The target was a bacterial SnoaL-like domain-containing protein. Its site comprised a pocket lined by helices and strands, with both hydrophobic and polar residues, and an adjoining loop.

Target sequence: MTNEEVKGIIENYVQAYNSFDVEGMARLLHTDIVFRNYSNGELNTETKGIEAFRELAEKSAKIFSSRRQTILACLVMDDKAEVQIDYEGTLAIDLPNGLKAGDTLQLKGKSIFMIKEGKVSLIEDYS

Starting nanobody (VHH) sequence: QWQLVESGGGLVQAGGSLRLSCTASGFPVSERIMGWYRQTAGNEREWVAWIFVSGSTKYADSVKGRFTISRDNAKNTVYLQMNSLKPEDTAVYYCAALRYGRLEEDFRVYWGQGTPVTVSS

Predicted complex (target, then binder):
Amino acid sequence: MTNEEVKGIIENYVQAYNSFDVEGMARLLHTDIVFRNYSNGELNTETKGIEAFRELAEKSAKIFSSRRQTILACLVMDDKAEVQIDYEGTLAIDLPNGLKAGDTLQLKGKSIFMIKEGKVSLIEDYS
Amino acid sequence: QWQLVESGGGLVQAGGSLRLSCTASGFPVSERIMGWYRQTAGNEREWVAWIFVSGSTKYADSVKGRFTISRDNAKNTVYLQMNSLKPEDTAVYYCAALRYGRLEEDFRVYWGQGTPVTVSS
Repeated sequence: MTNEEVKGIIENYVQAYNSFDVEGMARLLHTDIVFRNYSNGELNTETKGIEAFRELAEKSAKIFSSRRQTILACLVMDDKAEVQIDYEGTLAIDLPNGLKAGDTLQLKGKSIFMIKEGKVSLIEDYS
Repeated sequence: QWQLVESGGGLVQAGGSLRLSCTASGFPVSERIMGWYRQTAGNEREWVAWIFVSGSTKYADSVKGRFTISRDNAKNTVYLQMNSLKPEDTAVYYCAALRYGRLEEDFRVYWGQGTPVTVSS
């Protein structure tokens, strides 16, 4: 795919994420999708296949009343993209650590996307 | 390696003031939600205050108006100014750093060693 086509898919995915559109995210995924989440360099969550991804995406959407990933930079090489992300989320729930619904969380992160057969086949989130 | 080192605890009379300091290493305090917890013997640690990346602050109801959290990014240090101290404020005070992310599984609190504060009547 062209770099523009790869960027377009990633932009559509981020748009769906920001809109709480889990089905819109899932429609962009390859059947063999693998999702990995790394925190402080350690893998803490992995899903394989669309259904496991959908379940995780629905669960994670419930902890925020608003969320926005902003693409700061997107470097595409072949069918792989490294994306620098600025994230802002507002909690929908109270947490036992003193954070409450309405608190805003900000972080910078990175995501790796791989494309296979015009669909997202790998997402790795780093923060 | 993340490290948090507290200092400034001690004995103070009711109505008095103390300033606690927490120096961080391994990460910039400006990039994390930083805060303070406290613990009395036999009880769970209780959240006291957070300072958010934005600089906005939040406090437990029991300390609002008396305690102020702040940070000095150049020194990689977070402070807790404690005024109008009461005997109920007697506790070990812990500096805390919150790690978080896009998933609930990313939320973790990192702790310092603690600094004891005693408020005498």

Residues were numbered sequentially along each chain, not by an antibody scheme. All structures and changes in binding were computed, and none was confirmed experimentally. Each variant was compared with the baseline, the best design up to that point.

The CDR3 substitution L98W left predicted affinity about the same. The indole extended leucine's contact with target L99 to L95 and N97, but binder W50 lost its hydrogen bond to the target N97 backbone, possibly offsetting the added packing.

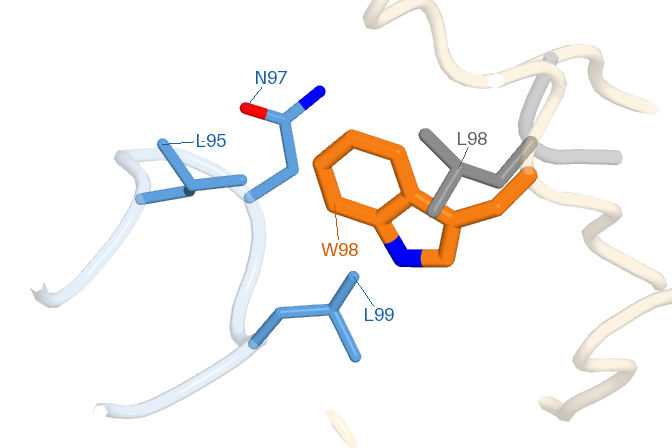
L98W beside target L95, N97 and L99, with the old side chain gray, the new one orange and target residues blue. Throughout, dashed lines are the polar contacts of just the one model drawn; the description keeps to bonds found in a majority of the models.

R102K, in CDR3, had a neutral predicted effect. Lysine gave up arginine's hydrogen bonds to target Q69 and S111, but kept the salt bridge to D125 and added packing against Y17. Preserving the positive charge may have been sufficient.

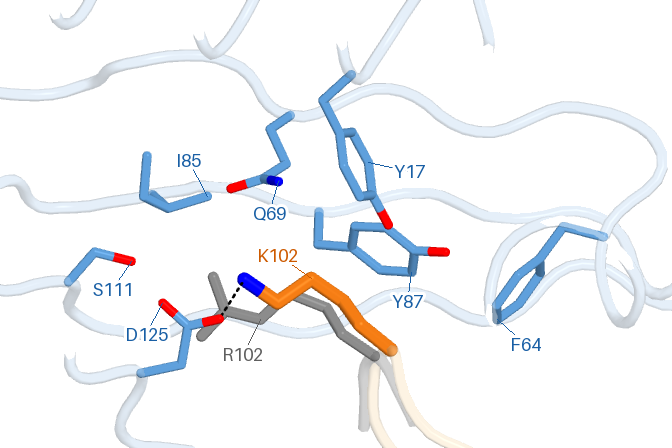
R102K among target Y17, F64, Q69, I85, Y87, S111 and D125.

Combining K58F in CDR2 with Y100F in CDR3 decreased predicted affinity. Position 58 lost its salt bridge to target D103 and made no lasting contact instead. Binder F100 retained tyrosine's packing but, lacking the hydroxyl, no longer bonded to the target Q106 backbone. Either polar loss could have been responsible.

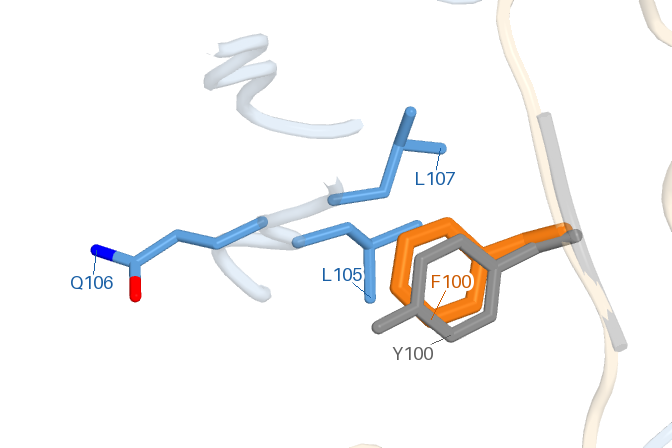
Y100F beside target L105, Q106 and L107.

The variant carrying Y110W, at the end of CDR3, ranked level with the baseline. Tyrosine only grazed target N40 and tryptophan found no stable partner, suggesting a peripheral position.

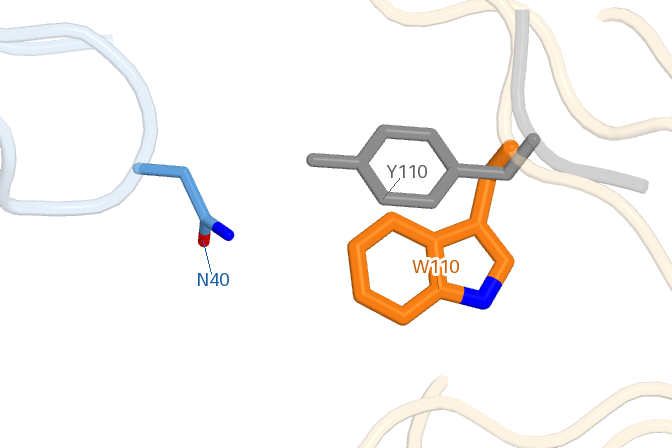
Y110W near target N40.

S54G in CDR2 made no appreciable difference to predicted binding. Both residues merely brushed target Q106, so the serine hydroxyl appeared dispensable.

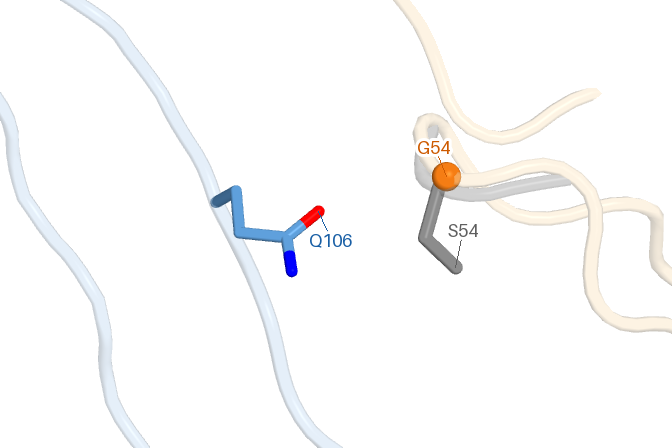
S54G near target Q106.

With E104T in CDR3, predicted affinity increased greatly, and this variant became the baseline. Glutamate had rested against target I63, whereas threonine hydrogen-bonded through its backbone to target S60. Contacts also shifted elsewhere: binder W2 engaged target N40 and binder E31 reached target K108, while binder Y37 lost its bond to target N97. Replacing a long, charged side chain beside a hydrophobic helix residue probably let the nanobody settle differently.

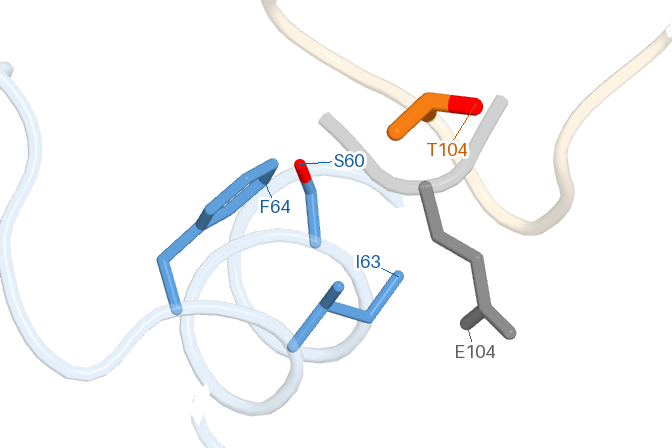
E104T with target S60, I63 and F64, the old binder superimposed on the new pose.

I33V in CDR1 and E105I in CDR3 were together predicted to boost binding, and both were carried forward. Valine largely withdrew from target L105. At binder position 105, isoleucine sacrificed a salt bridge to target K59 but extended the packing on L56 and K59 to S60 and I63. Broader coverage of this helix may have outweighed an ion pair, although neither substitution was tested alone.

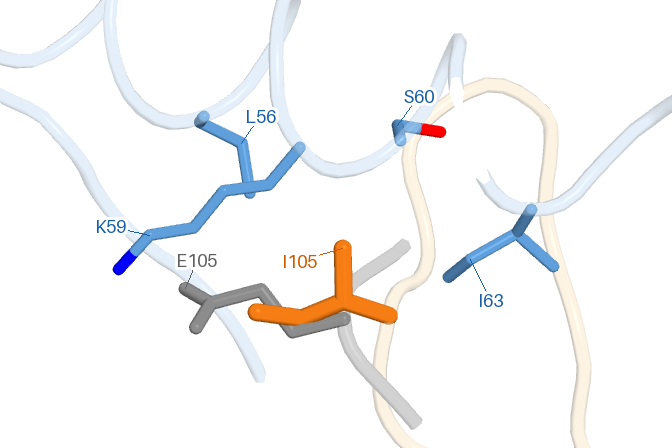
E105I against target L56, K59, S60 and I63.

When S56V in CDR2 was paired with R99L in CDR3, the modelled interface improved, giving a new baseline. Position 56 had no persistent target contact before or after. Binder L99 only skimmed target S39, where arginine had formed a salt bridge with target E42, and binder Y37 gained packing on target N97. These contacts did not readily explain the gain.

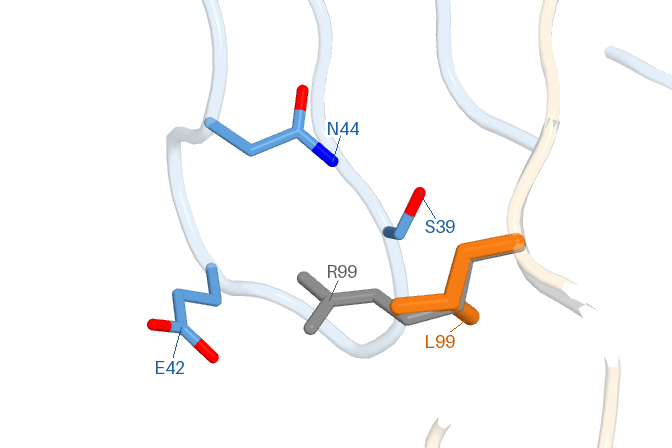
R99L near target S39, E42 and N44.

A variant with V33T, F52L and I105T, one in each CDR, ranked better and was adopted. Position 33 stayed marginal, leucine lost most of phenylalanine's packing on target L99, D103 and L105, and binder T105 retained only target K59 and S60. Elsewhere, binder K58 met target L99, binder Y100 met target Y87, and binder R102 bonded to target S127. The benefit may therefore have been indirect, and could not be assigned to one substitution.

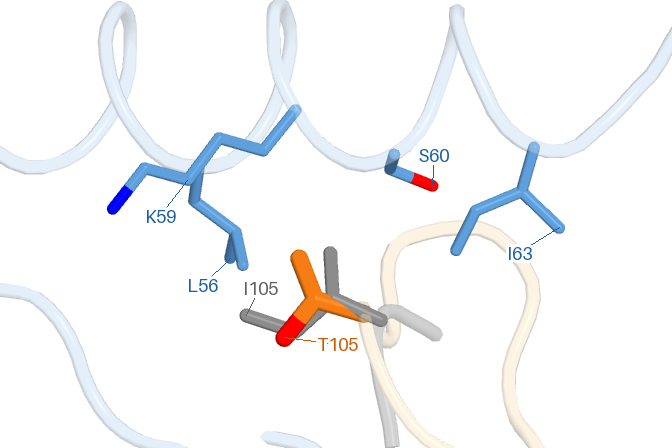
I105T against target L56, K59, S60 and I63.

L103Y with T105I, both in CDR3, left predicted affinity essentially unchanged, so the baseline stood. Tyrosine occupied much the same hydrophobic pocket as leucine, adding target M25 and a hydrogen bond to Y13, while isoleucine regained target L56 and I63. Binder R32 and R102, however, lost their bonds to target S127, perhaps cancelling these gains.

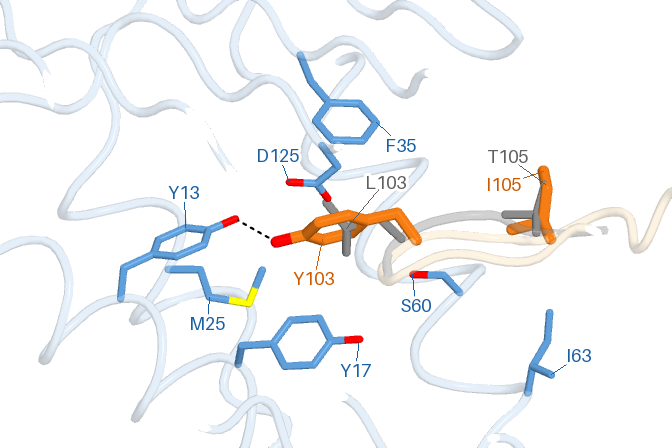
L103Y and T105I with target Y13, Y17, M25, F35, S60, I63 and D125.

For K58N in CDR2 with G101Q in CDR3, the predicted effect was strongly negative. Asparagine reduced the salt bridge with target D103 to a hydrogen bond and lost the packing on target L99. Glutamine engaged target N37 and N44 where glycine had made little contact, but the bonds to target S127 disappeared. Lost charge and crowding of CDR3 were both plausible causes.

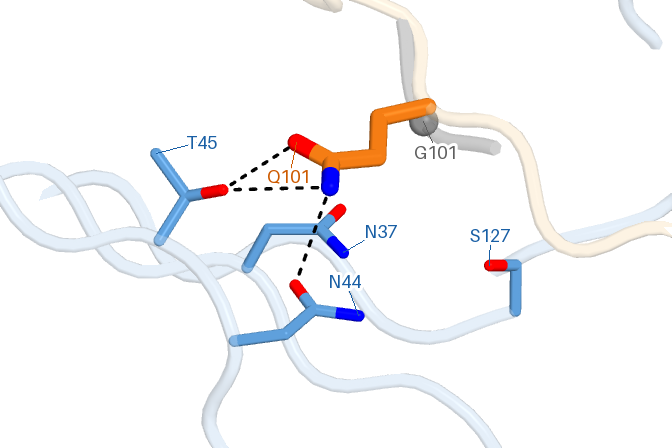
G101Q among target N37, N44, T45 and S127.

The CDR3 pair G101A and T105Y was predicted to diminish binding. Alanine remained at the edge of target N37, tyrosine exchanged target S60 for I63, and binder R102 lost its bond to target S127. The loop may have needed glycine's backbone freedom, or the aromatic ring may have fitted the helix poorly.

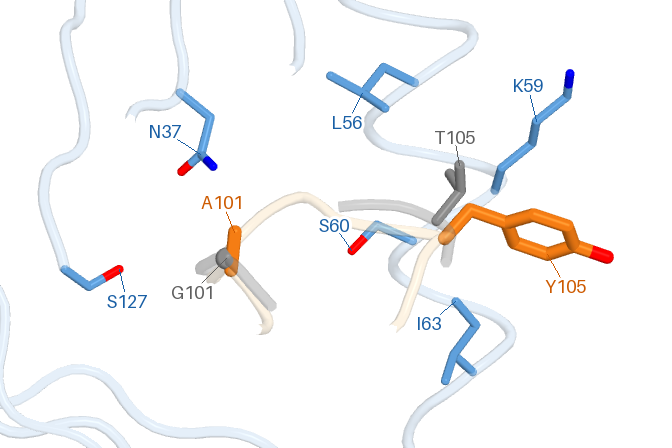
T105Y and G101A with target N37, L56, K59, S60, I63 and S127.

With R102N, T104S and R108K in CDR3, the modelled interface deteriorated. Asparagine hydrogen-bonded to target Q69 and D125 but lacked the salt bridge and arginine's reach to K110, S111 and S127. Serine kept the backbone bond to target S60, and position 108 stayed barely in touch with target N44. The lost charge was a likely cause, though serine could also have contributed.

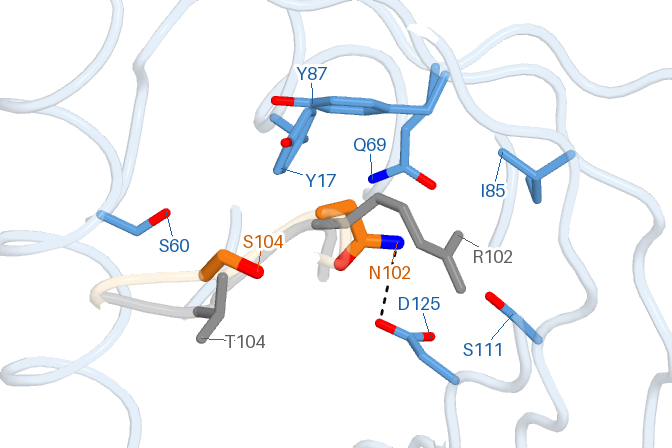
R102N and T104S with target Y17, S60, Q69, I85, Y87, S111 and D125.

V53Y in CDR2 with T104S in CDR3 sharply decreased predicted affinity. Both positions kept their contacts, with target Q106 and S60 respectively, while binder R32 released target S127 and binder K58 left target L99. These changes hardly accounted for so large a drop. Added bulk at 53 or the missing threonine methyl might have disturbed the fit.

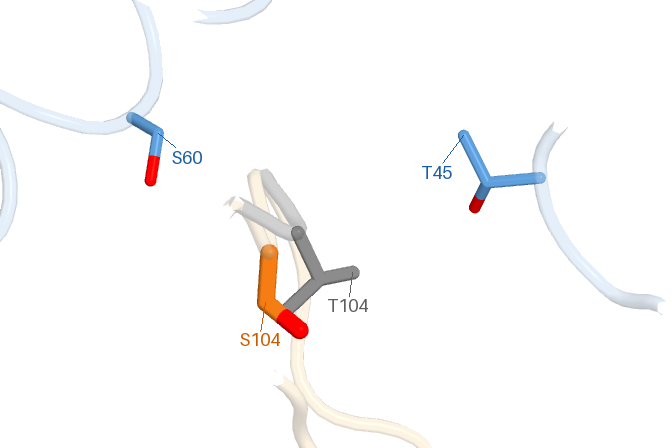
T104S near target T45 and S60.

On its own, L52Q in CDR2 ranked worse. Like leucine, glutamine lay only loosely against target L99, T104 and L105, now also approaching Q106. Despite some gains elsewhere, binder K58 lost its packing on target L99 and binder T104 its bond to target S60. A polar amide probably suited this leucine-rich surface less well.

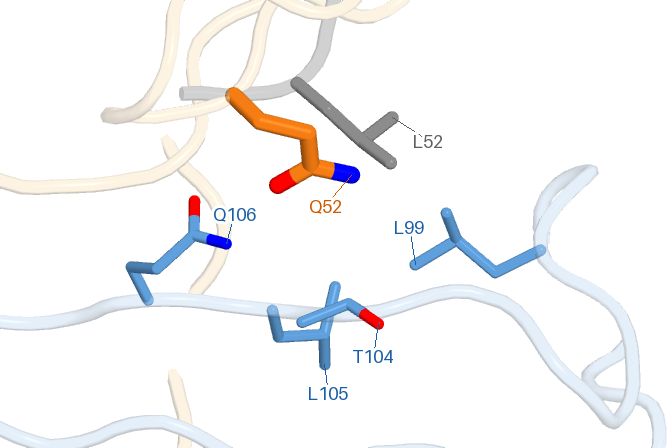
L52Q beside target L99, T104, L105 and Q106.

Y100R, G101P and T104K, all in CDR3, were predicted to diminish binding severely. Arginine bonded to target Y87 rather than the Q106 backbone, proline pressed on target N37, and lysine left target S60 for N44 and T45. A rigid proline and added positive charges may have reshaped the loop, but their effects could not be separated.

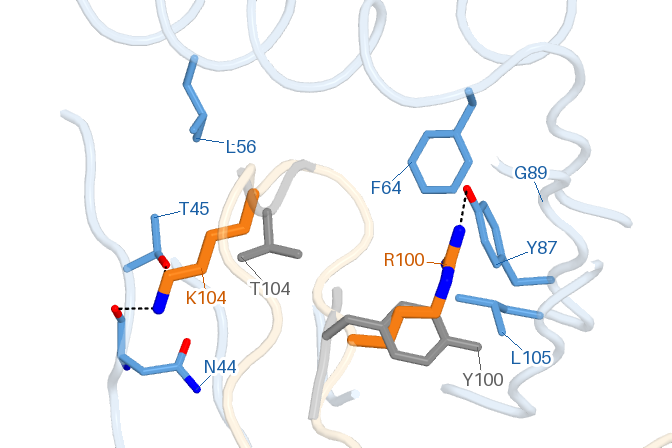
Y100R and T104K with target N44, T45, L56, F64, Y87, G89 and L105.

The predicted effect of Y110H, in CDR3, was negligible. Histidine, like tyrosine, scarcely reached target N40. The backbone bond from binder T104 to target S60 disappeared without evident cost, suggesting that this bond alone did not explain the earlier gain from E104T.

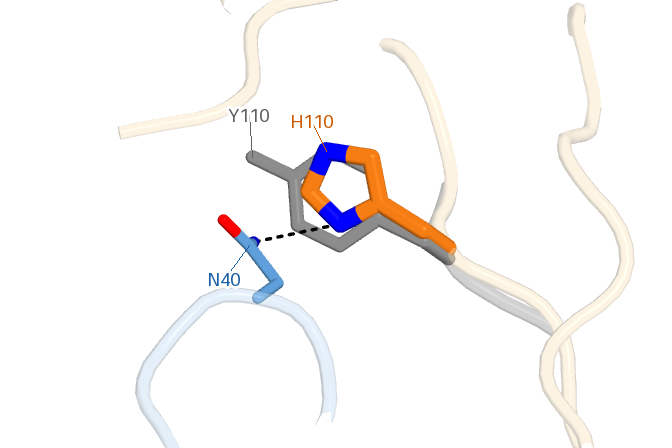
Y110H near target N40.

Y100W in CDR3 ranked alongside the baseline and was not retained. Tryptophan lost the hydrogen bond to the target Q106 backbone but added packing on F64 and Q106. Its larger ring may have compensated in a way that phenylalanine's had not.

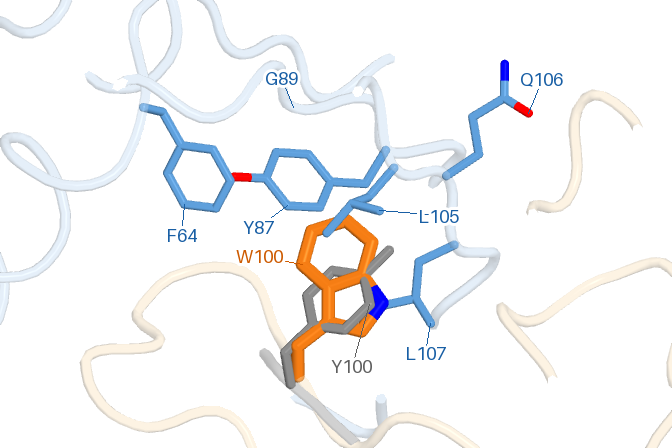
Y100W among target F64, Y87, G89, L105, Q106 and L107.

The best design overall was the baseline established by V33T, F52L and I105T. It differed from the start by I33T, F52L, S56V, R99L, E104T and E105T, ranked far better, and had a confidently predicted interface.

Final sequence: QWQLVESGGGLVQAGGSLRLSCTASGFPVSERTMGWYRQTAGNEREWVAWILVSGVTKYADSVKGRFTISRDNAKNTVYLQMNSLKPEDTAVYYCAALLYGRLTTDFRVYWGQGTPVTVSS

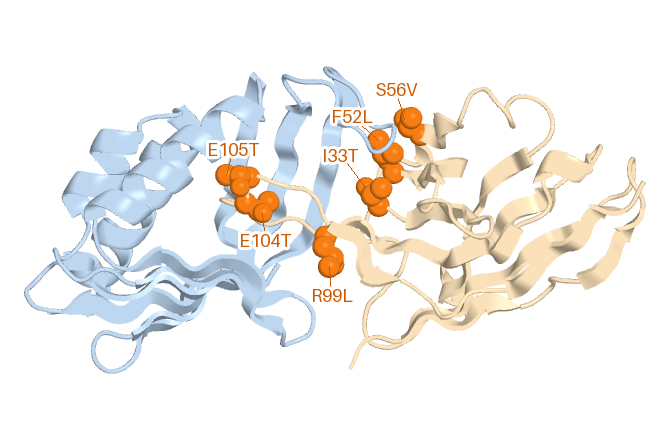
The final complex, with the target pale blue, the binder pale orange and side chains that differ from the start as orange spheres.

Taken together, the predictions favored an interface carried by CDR3. It called for a cation at binder position 102, arginine or lysine, facing target D125, and tyrosine or tryptophan at 100 against target Y87, L105 and L107. Leucine or tyrosine at 103 filled the pocket around target Y17, F35 and F53, while binder F107, never varied, covered target I63, L91, L95 and L105. Threonine over glutamate at 104 was the clearest single preference, and compact, uncharged threonine or isoleucine suited 105.

Outside CDR3, binder W47 and W50 held the target loop around N97, and the predictions favored lysine at 58 opposite target D103 and a hydrophobic residue at 52. They disfavored glutamine at 52 and, on the evidence of combined substitutions only, removing the charge at 58 or 102, replacing binder G101, placing tyrosine at 53, or exchanging binder T104 for serine or lysine.